Our starting design is a nanobody set against a GFA family protein from Gammaproteobacteria, with all three CDR loops meeting the target. Residues are numbered sequentially along each chain, without an antibody numbering scheme.

The target sequence is MITGSCLCGSVKYEIHGEVSDIVHCHCVTCRKAHGAAFSSVAAVKDSDFTLTSNHALGAFESSKGKMRYFCSNCGTQIYAKREGTPHIMEWFNGCEQPS

The starting nanobody is QVQLQESGGGLVQAGGSLRLSCAVSGSSFRILIMGWYRQAPGKQREFVASIFSNGGTNYRDSVKGRFTISRDNAKNTVYLQMNSLKPEDTAVYYCNALVVDDSGGYEYENYWGQGTQVTVSS

A model of the two together, with the target as the first chain:
């Protein structure tokens, strides 16, 4: 089980099960959304991902049919989802809490 | 650009088997997940099976035990072995890949093949 949160703690989540390999994305949207040279992303089954605190969760449609979710209080990017593949989410794994 | 090429569809009797293949080609890409979706006439496209880059699999309940997804990392190819086929499995089957593409794209993309017809006769 993986646990994670945004910087301020207003958004928290758990992942139950296997995640894909982690890849770095250098696309324009990732660089802008994350304020960084790349995002760190893995695929997760939607049914394995649980938001345990979501009152500050914001959303932005970064391209047609793709929503990026973030903490509206502190800006931490949490995950993305696409209309065409609703059983899979794209987890921005940089928000995993340190062990 | 990334391209997906499906093959292996066709006509088969109920109880028979087919093996679908989907090859991913292109430059400068990494794949997070590949999978298969299907669409019967007049219905919405539905999830069938997926496989993570590291081998984790997921299946629609109605195909568990009959269908097996696998991949050949050396060929960037995903396979769907479909056994014990039923008339309700009749559909166009679409390959899908979620791909990180570093070739200057605006956003990393979810790519779809053109579809391959599977017809199961009773």
């Amino acid at each position: 089980m993986i646990t994670g949160s945004c910087l301020c703690g207003s958004v928290k989540y758990e992942i139950h099960g296997e995640v894909s390999d982690i890849v770095h994305c250098h696309c324009v949207t990732c660089r802008k959304a994350h304020g960084a040279a790349f995002s760190s992303v893995a695929a997760v089954k939607d049914s394995d991902f649980t938001l345990t605190s979501n009152h500050a969760l914001g959303a932005f449609e970064s391209s047609k049919g793709k929503m990026r979710y973030f903490c509206s209080n502190c800006g931490t990017q949490i995950y993305a989802k696409r209309e065409g593949t609703p059983h899979i989410m794209e987890w921005f794994n940089g928000c995993e809490q340190p062990s | 650009q990334v391209q997906l090429q499906e093959s292996g569809g066709g006509l088969v009797q109920a109880g028979g088997s087919l093996r679908l293949s989907c090859a991913v080609s292109g430059s400068s890409f990494r794949i997070l997940i590949m999978g298969w979706y299907r669409q019967a006439p007049g219905k919405q496209r539905e999830f069938v099976a997926s496989i993570f880059s590291n081998g984790g699999t997921n299946y629609r309940d109605s195909v568990k035990g009959r269908f097996t997804i696998s991949r050949d990392n050396a060929k960037n190819t995903v396979y769907l072995q479909m056994n014990s086929l039923k008339p309700e499995d009749t559909a166009v089957y679409y390959c899908n890949a979620l791909v990180v593409d570093d070739s200057g794209g605006y956003e990393y993309e979810n790519y779809w093949g053109q579809g391959t017809q599977v017809t199961v006769s009773s």

In CDR1, Arg30, Leu32 and Ile33 lie against target strands around Val23, Val41 and Ala43. CDR2 sits beside them, with Phe52 and Asn54 along the target's loop from Val19 to Asp21. CDR3 reaches the target's short helix at Val28 and Thr29, while its Glu107 pairs with target Lys66 and Arg68.

Every structure and every change in binding here comes from computer prediction, and none is measured at the bench. We compare each variant with the best design so far, which we call the reference.

We begin with F52T, and predicted binding is far weaker. In CDR2, Phe52 spreads its ring across the target's Val19, Ser20, Ala43 and Val44. Threonine is small and partly polar, so it probably cannot cover that surface, although the variant has no reliable pose in which to check.

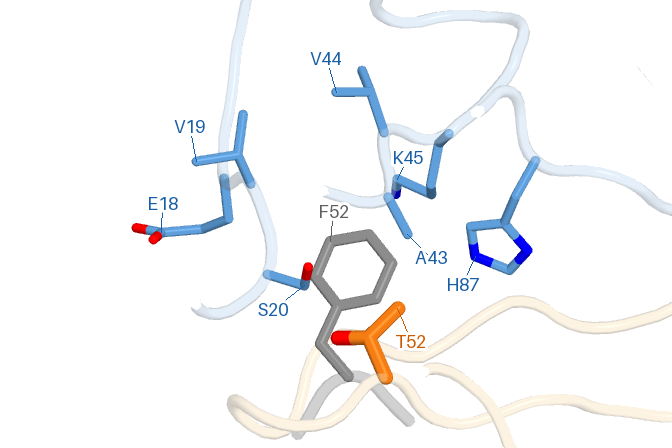
F52T near target Glu18, Val19, Ser20, Ala43, Val44, Lys45 and His87, with the old side chain gray, the new one orange and target residues blue. Only one of the repeated predictions is pictured each time, with dashes for its possible hydrogen bonds; only those that persist from model to model count as bonds in the text.

Pairing R30S with D102K gives a predicted loss. The binder's Arg30 rests on target Val23, whereas Asp102 in CDR3 only grazes target His24 and His26. One substitution removes a long side chain and the other reverses a charge, but the resulting pose is too uncertain to say which matters.

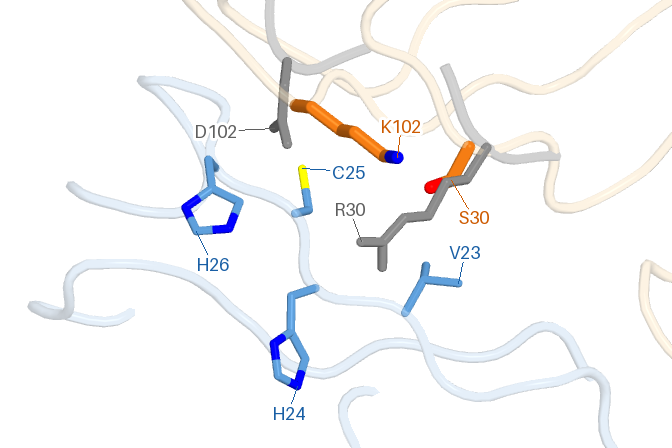
R30S and D102K beside target Val23, His24, Cys25 and His26.

A variant carrying F52Y, S53G, N54D and G56Q is expected to be a much weaker binder. All lie in CDR2, where Phe52 supplies nonpolar contact and Asn54 hydrogen-bonds to the backbone of target Val19. Aspartate cannot donate that bond and would bring negative charge near target Asp21. This is only a possible cause, since no dependable pose emerges.

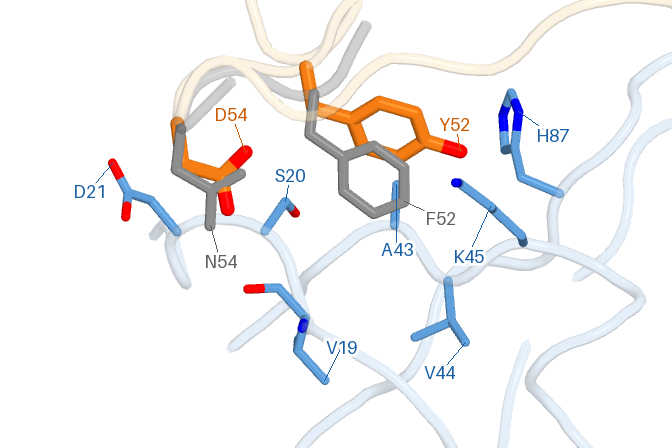
F52Y and N54D with target Val19 to Asp21, Ala43 to Lys45, and His87.

With I33V and G56D, the predicted effect is positive. The smaller Val33 in CDR1 touches target His87, where isoleucine met Ala43 and Ile88. Gly56 hardly reached the target, but Asp56 forms a salt bridge with target Lys45, despite the like charge of target Asp48 nearby. The binder's Phe52 also shifts toward Lys45 and His87, and Asn54 loses its bond to Val19. The new charge pair may help, though we cannot separate the two substitutions. Both enter the reference.

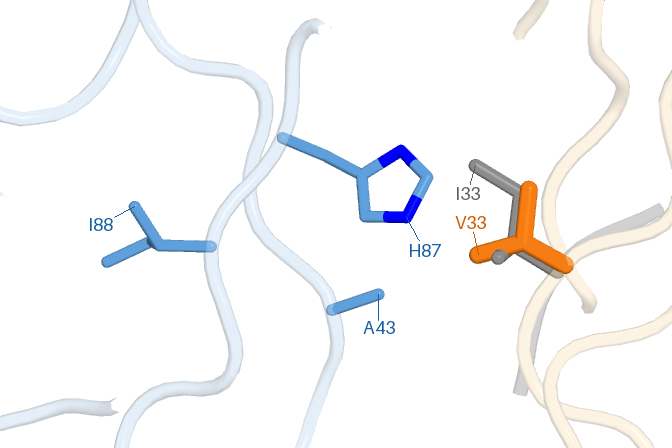
I33V among target Ala43, His87 and Ile88.

N54T together with G104V brings a large predicted loss. Thr54 keeps asparagine's contact with target Ser20 and adds Asp21, while Val104 gives up glycine's faint contact with target His26 and Val28. The binder's Tyr106 also leaves Val28, and Phe52 leaves His87. A branched residue at 104 may restrict the CDR3 backbone, but either substitution could be responsible.

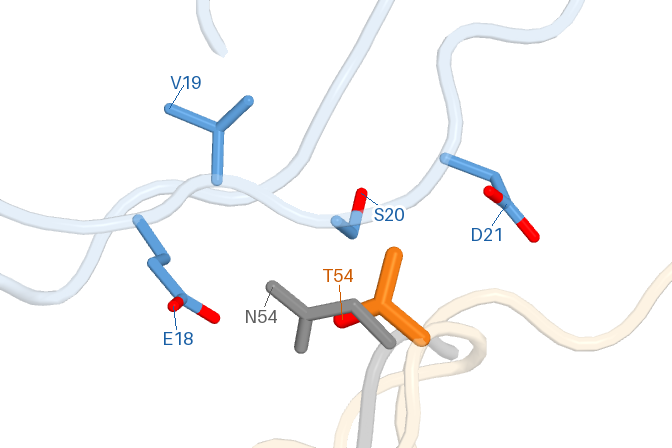
N54T alongside the target loop from Glu18 to Asp21.

For V33M, S53G, E107D and N110S, predicted binding is weaker. Met33 still meets target His87, and the shorter Asp107 preserves the salt bridges to target Lys66 and Arg68. Gly53, however, loses serine's hydrogen bond to the backbone of target Asp21, and Ser110 largely withdraws from target Arg82. Those lost contacts offer a plausible explanation.

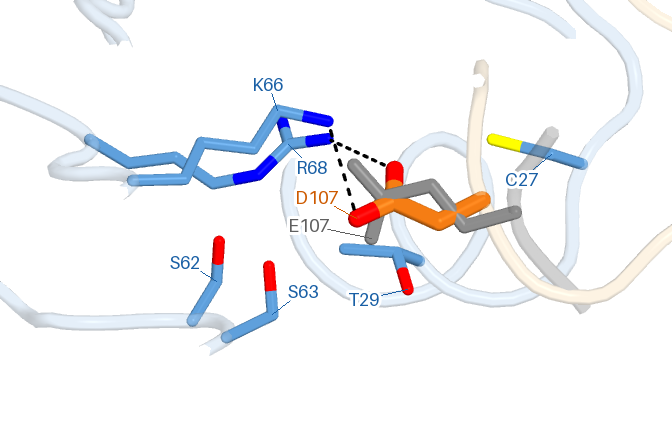
E107D with target Cys27, Thr29, Ser62, Ser63, Lys66 and Arg68.

The single substitution Y108F yields a predicted gain. Although this CDR3 tyrosine touches the target in the starting design, it has no stable contact in the current reference. Phenylalanine settles among target Cys25, Cys30, Val41, Met89 and Trp91, and its backbone hydrogen-bonds to target Lys66. That pocket is largely nonpolar, so the ring probably fits more easily without a hydroxyl to accommodate. Phe108 is carried forward.

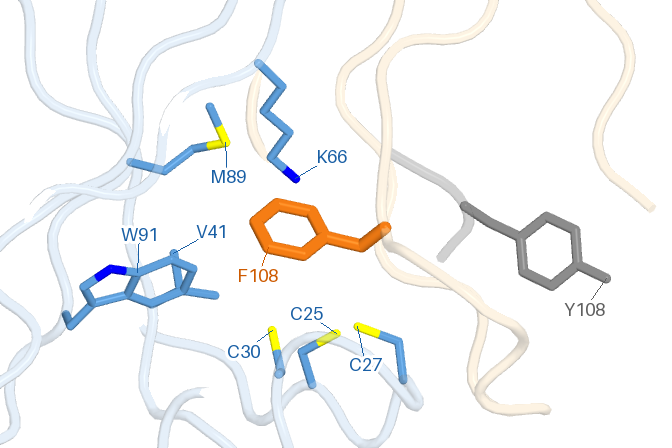
Y108F amid target Cys25, Cys27, Cys30, Val41, Lys66, Met89 and Trp91.

N58L and Y106W leave predicted binding essentially unchanged. In CDR2, Leu58 retains asparagine's contact with target Lys45 and adds Pro86. In CDR3, Trp106 lies on target Val28 and makes the same backbone hydrogen bonds to Val28 and Thr29 as tyrosine, which may be why the larger ring is tolerated. The reference stays as it is.

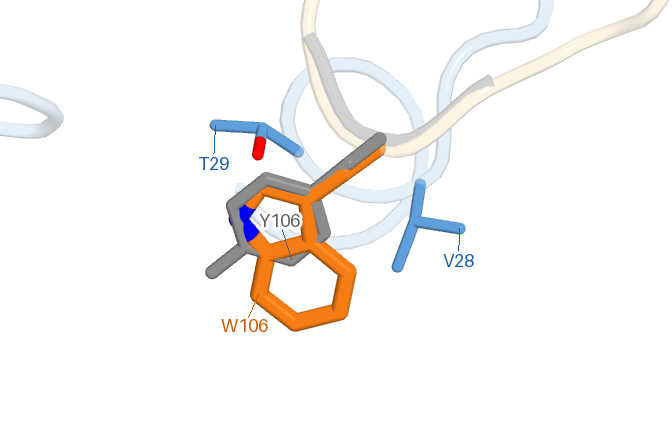
Y106W next to target Val28 and Thr29.

Combining S53R, N58L, V100I and Y106W gives a design expected to be a stronger binder. Where Ser53 hydrogen-bonded to the backbone of target Asp21, Arg53 forms a salt bridge with its side chain, reaches target Val23 and bonds through its backbone to target Ser20. The binder's Asn54 also gains hydrogen bonds to Ser20, while Ile100 keeps valine's contacts with target Val23 and Cys25. Since N58L and Y106W were neutral as a pair, the gain probably involves Arg53, Ile100 or both. All four join the reference.

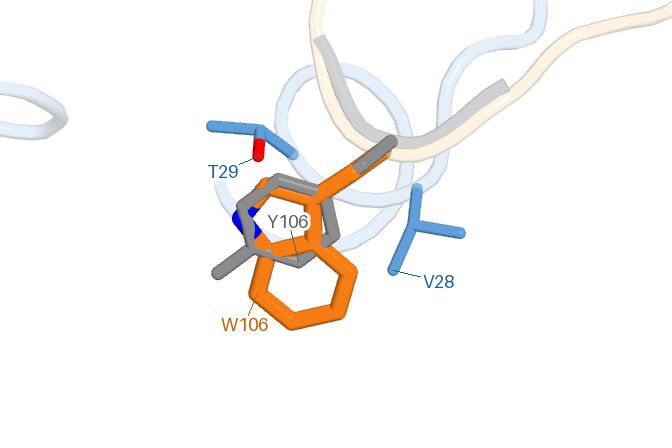
Y106W at target Val28 and Thr29.

The effect of R30I, L98Y, W106H and E107L is predicted to be strongly negative. Leu107 cannot reproduce glutamate's salt bridges to target Lys66 and Arg68 or its hydrogen bonds to Ser62 and Ser63. The binder's backbone bonds to target Val28 and Thr29 disappear, and Ile30 lacks arginine's bond to the backbone of target His24. Tyr98 does bond to Lys66, but apparently cannot compensate for so much lost polar contact.

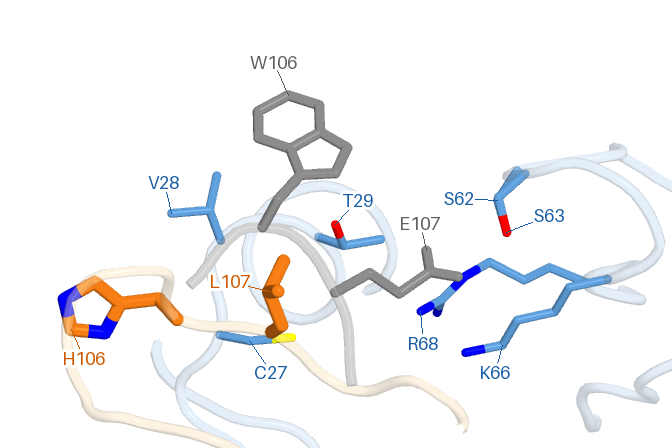
E107L and W106H with target Cys27 to Thr29, Ser62, Ser63, Lys66 and Arg68.

Predicted binding is much weaker with R30Y and E109W. In the reference, Arg30 bonds to the backbone of target His24, and Glu109 in CDR3 engages target Ser63 and Arg82. Bulky neutral rings seem poor replacements for these flexible charged residues, though the variant cannot be placed with confidence.

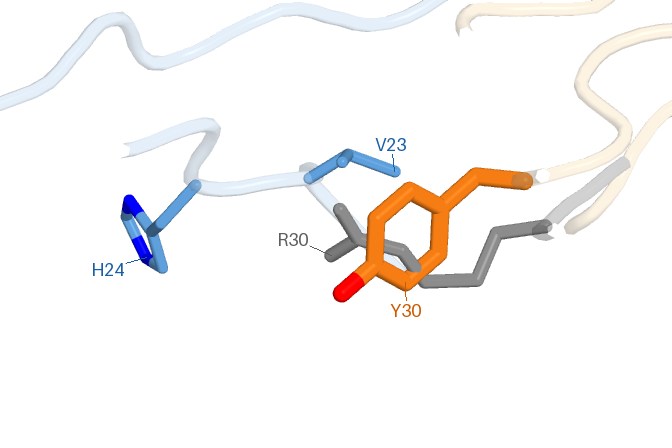
R30Y near target Val23 and His24.

F52K, G105N, E107Y and N110P produce a large predicted loss. They remove the ring that lies on target Ala43, Lys45 and His87, the glycine that bonds to the backbone of target Val28, and the glutamate facing target Lys66 and Arg68. Proline also constrains CDR3. With no trustworthy pose, we cannot apportion the effect.

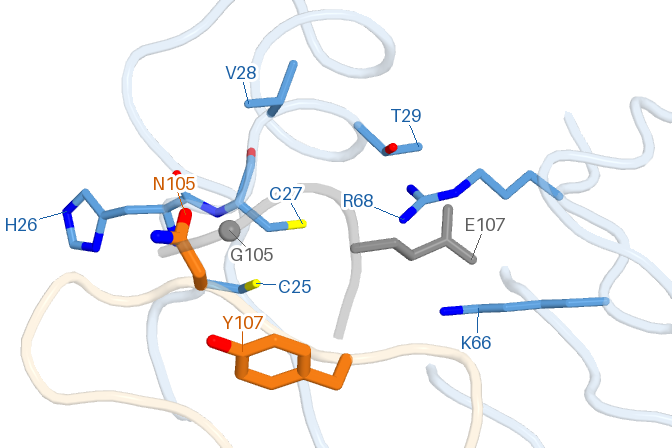
E107Y and G105N, with the variant laid onto the earlier design's pose, near target Cys25 to Thr29, Lys66 and Arg68.

With V33T and I100M, the nanobody is expected to be a far weaker binder. Val33 touches target His87, and Ile100 lies against target Val23 and Cys25. Threonine adds polarity, and methionine trades a branched shape for a longer, flexible one. These look like modest changes, and because the pose is uncertain, the contacts do not explain the size of the loss.

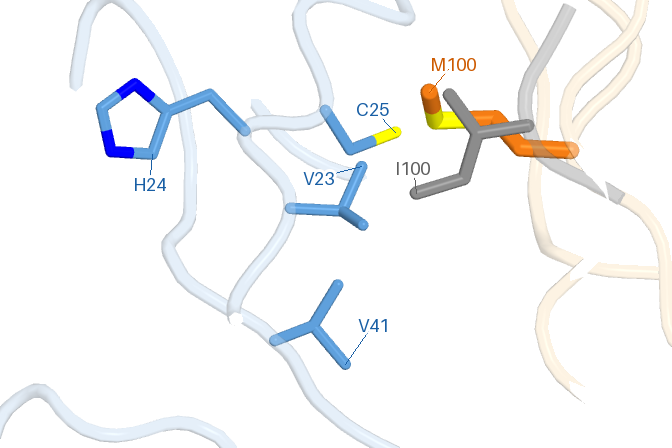
I100M beside target Val23, His24, Cys25 and Val41.

For R53P, T57Q, F108Q and E109W, the predicted effect is negative. Pro53 loses the salt bridge to target Asp21, and Gln57 loses threonine's backbone bond to target Lys45. Gln108 leaves the nonpolar pocket, but Trp109 moves in among target Cys25, Cys30, Val41, Met89 and Trp91, abandoning glutamate's partners Ser63 and Arg82. This exchange suggests that the pocket attracts an aromatic ring even when CDR3 must rearrange to supply it.

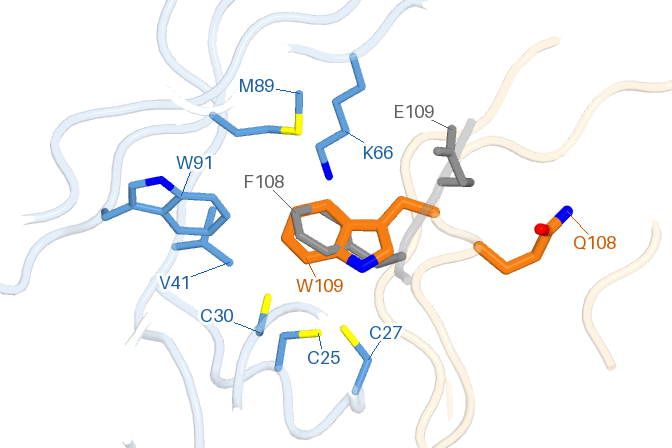
F108Q and E109W with target Cys25, Cys27, Cys30, Val41, Lys66, Met89 and Trp91.

T57W and E107W make predicted binding far weaker. Trp57 keeps the backbone bond to target Lys45. Trp107, by contrast, only brushes target Cys27 and loses glutamate's links to Ser62, Ser63, Lys66 and Arg68, while the binder's Gly105 lets go of target Val28. Removing the acid from this positively charged patch is the likelier cause.

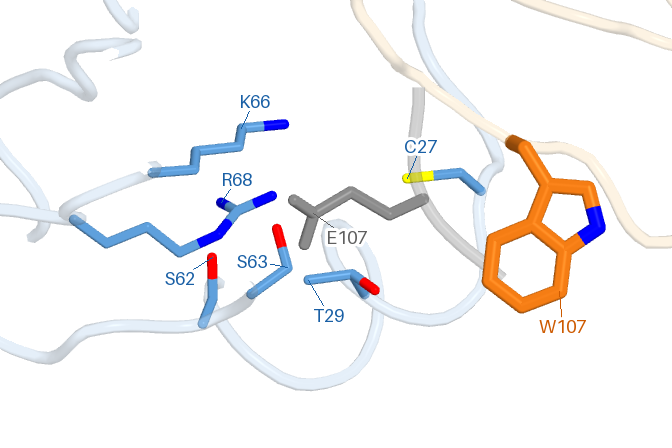
E107W near target Cys27, Thr29, Ser62, Ser63, Lys66 and Arg68.

G105R on its own gives a predicted loss. Gly105 makes a backbone-to-backbone hydrogen bond with target Val28, whereas arginine finds no lasting contact. Farther away, the binder's Arg30 and Leu32 lose contact with target Val23 and Val41, respectively. Glycine probably allows a CDR3 shape that is harder to adopt with a side chain present.

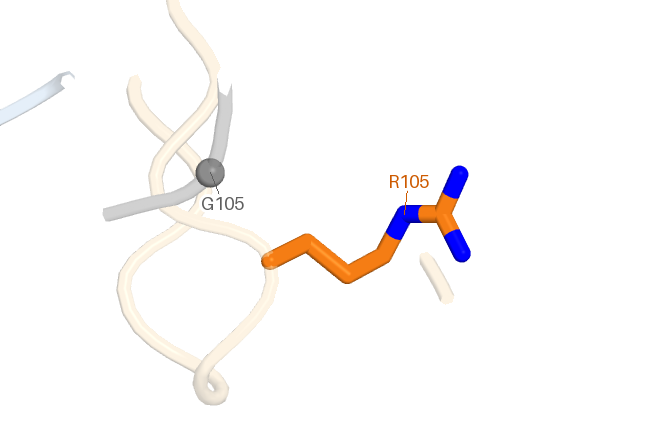
G105R, with no target residue close enough to be drawn.

The variant with R30T, F52H, R53G and N110D is expected to be a much weaker binder. Asp110 gains a salt bridge to target Arg82, but Gly53 loses the one to target Asp21, and the binder's Asp56 parts from target Lys45. His52 no longer reaches target His87, and Thr30 loses the bond to target His24. The new charge pair appears to be outweighed by the loosening of CDR1 and CDR2.

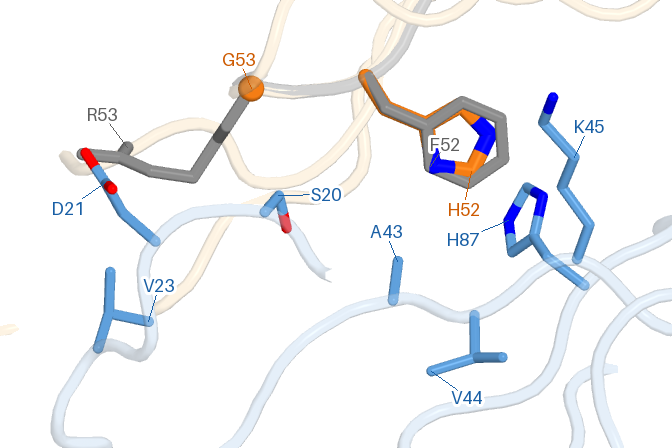
F52H and R53G with target Ser20, Asp21, Val23, Ala43 to Lys45, and His87.

From R30K, L32G, L58Y and G104D comes a large predicted loss. Glycine removes the Leu32 side chain that covers target Val23 and Val41, and tyrosine adds bulk beside target Lys45 and Pro86. Lysine at 30 keeps the charge, while aspartate at 104 replaces a flexible glycine. The pose is unreliable, so any of these could contribute.

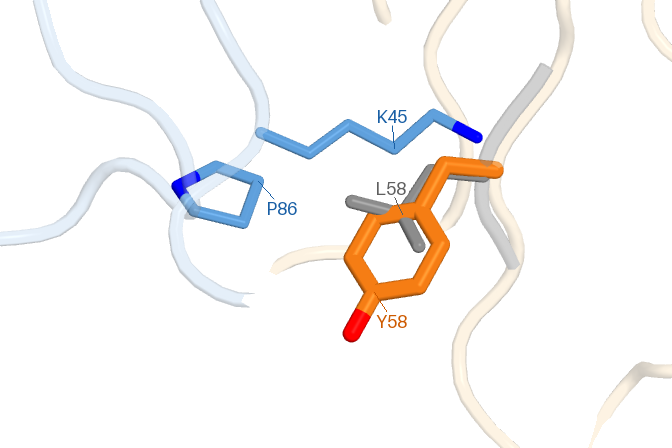
L58Y beside target Lys45 and Pro86.

With R53Y and F108W, predicted binding is far weaker. Tyr53 only skims target Ser20 and Asp21, losing arginine's salt bridge. Trp108 keeps its backbone bond to target Lys66 and its contact with Met89, but lies toward Arg82 and away from Cys25, Cys30 and Trp91. The larger ring seems to fit poorly from this position, although its cost cannot be separated from that of losing Arg53.

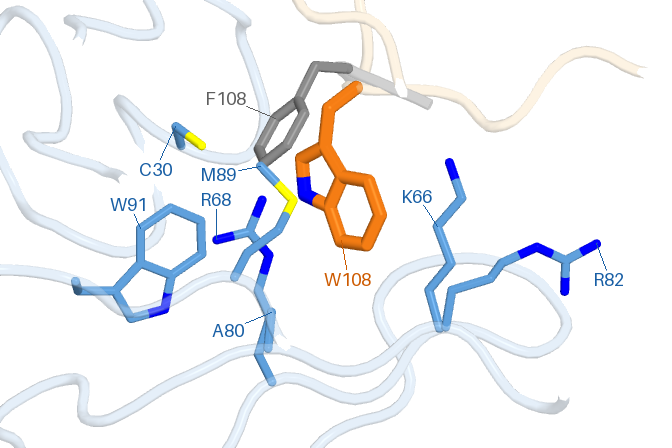
F108W among target Cys30, Lys66, Arg68, Ala80, Arg82, Met89 and Trp91.

The best design overall carries I33V, S53R, G56D, N58L, V100I, Y106W and Y108F. Its interface is modelled with confidence, and it is expected to be a much stronger binder than the starting nanobody.

Its sequence is QVQLQESGGGLVQAGGSLRLSCAVSGSSFRILVMGWYRQAPGKQREFVASIFRNGDTLYRDSVKGRFTISRDNAKNTVYLQMNSLKPEDTAVYYCNALVIDDSGGWEFENYWGQGTQVTVSS

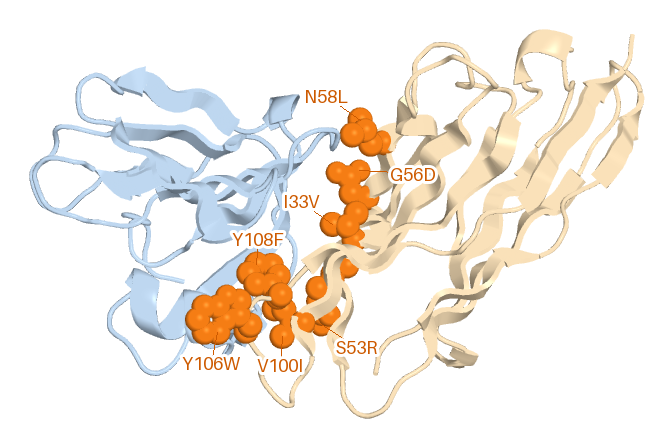
The whole final complex, with the target pale blue, the binder pale orange and side chains that differ from the start as orange spheres.

So what does this target want from a binder? The predictions favor a CDR3 that places phenylalanine at 108 in the pocket formed by target Cys25, Cys30, Met89 and Trp91. They also favor glycine at 105, with an aromatic residue at 106, so that the binder's backbone can pair with target Val28 and Thr29. Positions 108 and 105 each have support from a single substitution. Beside them, acids at binder positions 107 and 109 suit the target's Lys66, Arg68 and Arg82.

In CDR2, the predictions favor phenylalanine at 52, also tested alone, against target Ala43, Lys45 and His87. Arginine at 53 complements target Asp21, and aspartate at 56 complements Lys45, although both arrived with other substitutions. Similarly combined evidence supports keeping the binder's Arg30, Leu32 and Ile100 around target Val23, and Val33 against His87.

The changes to avoid, on these predictions, are shrinking the ring at 52, replacing the CDR3 glycines, putting a polar or oversized side chain at 108, and exchanging paired charges for neutral bulk.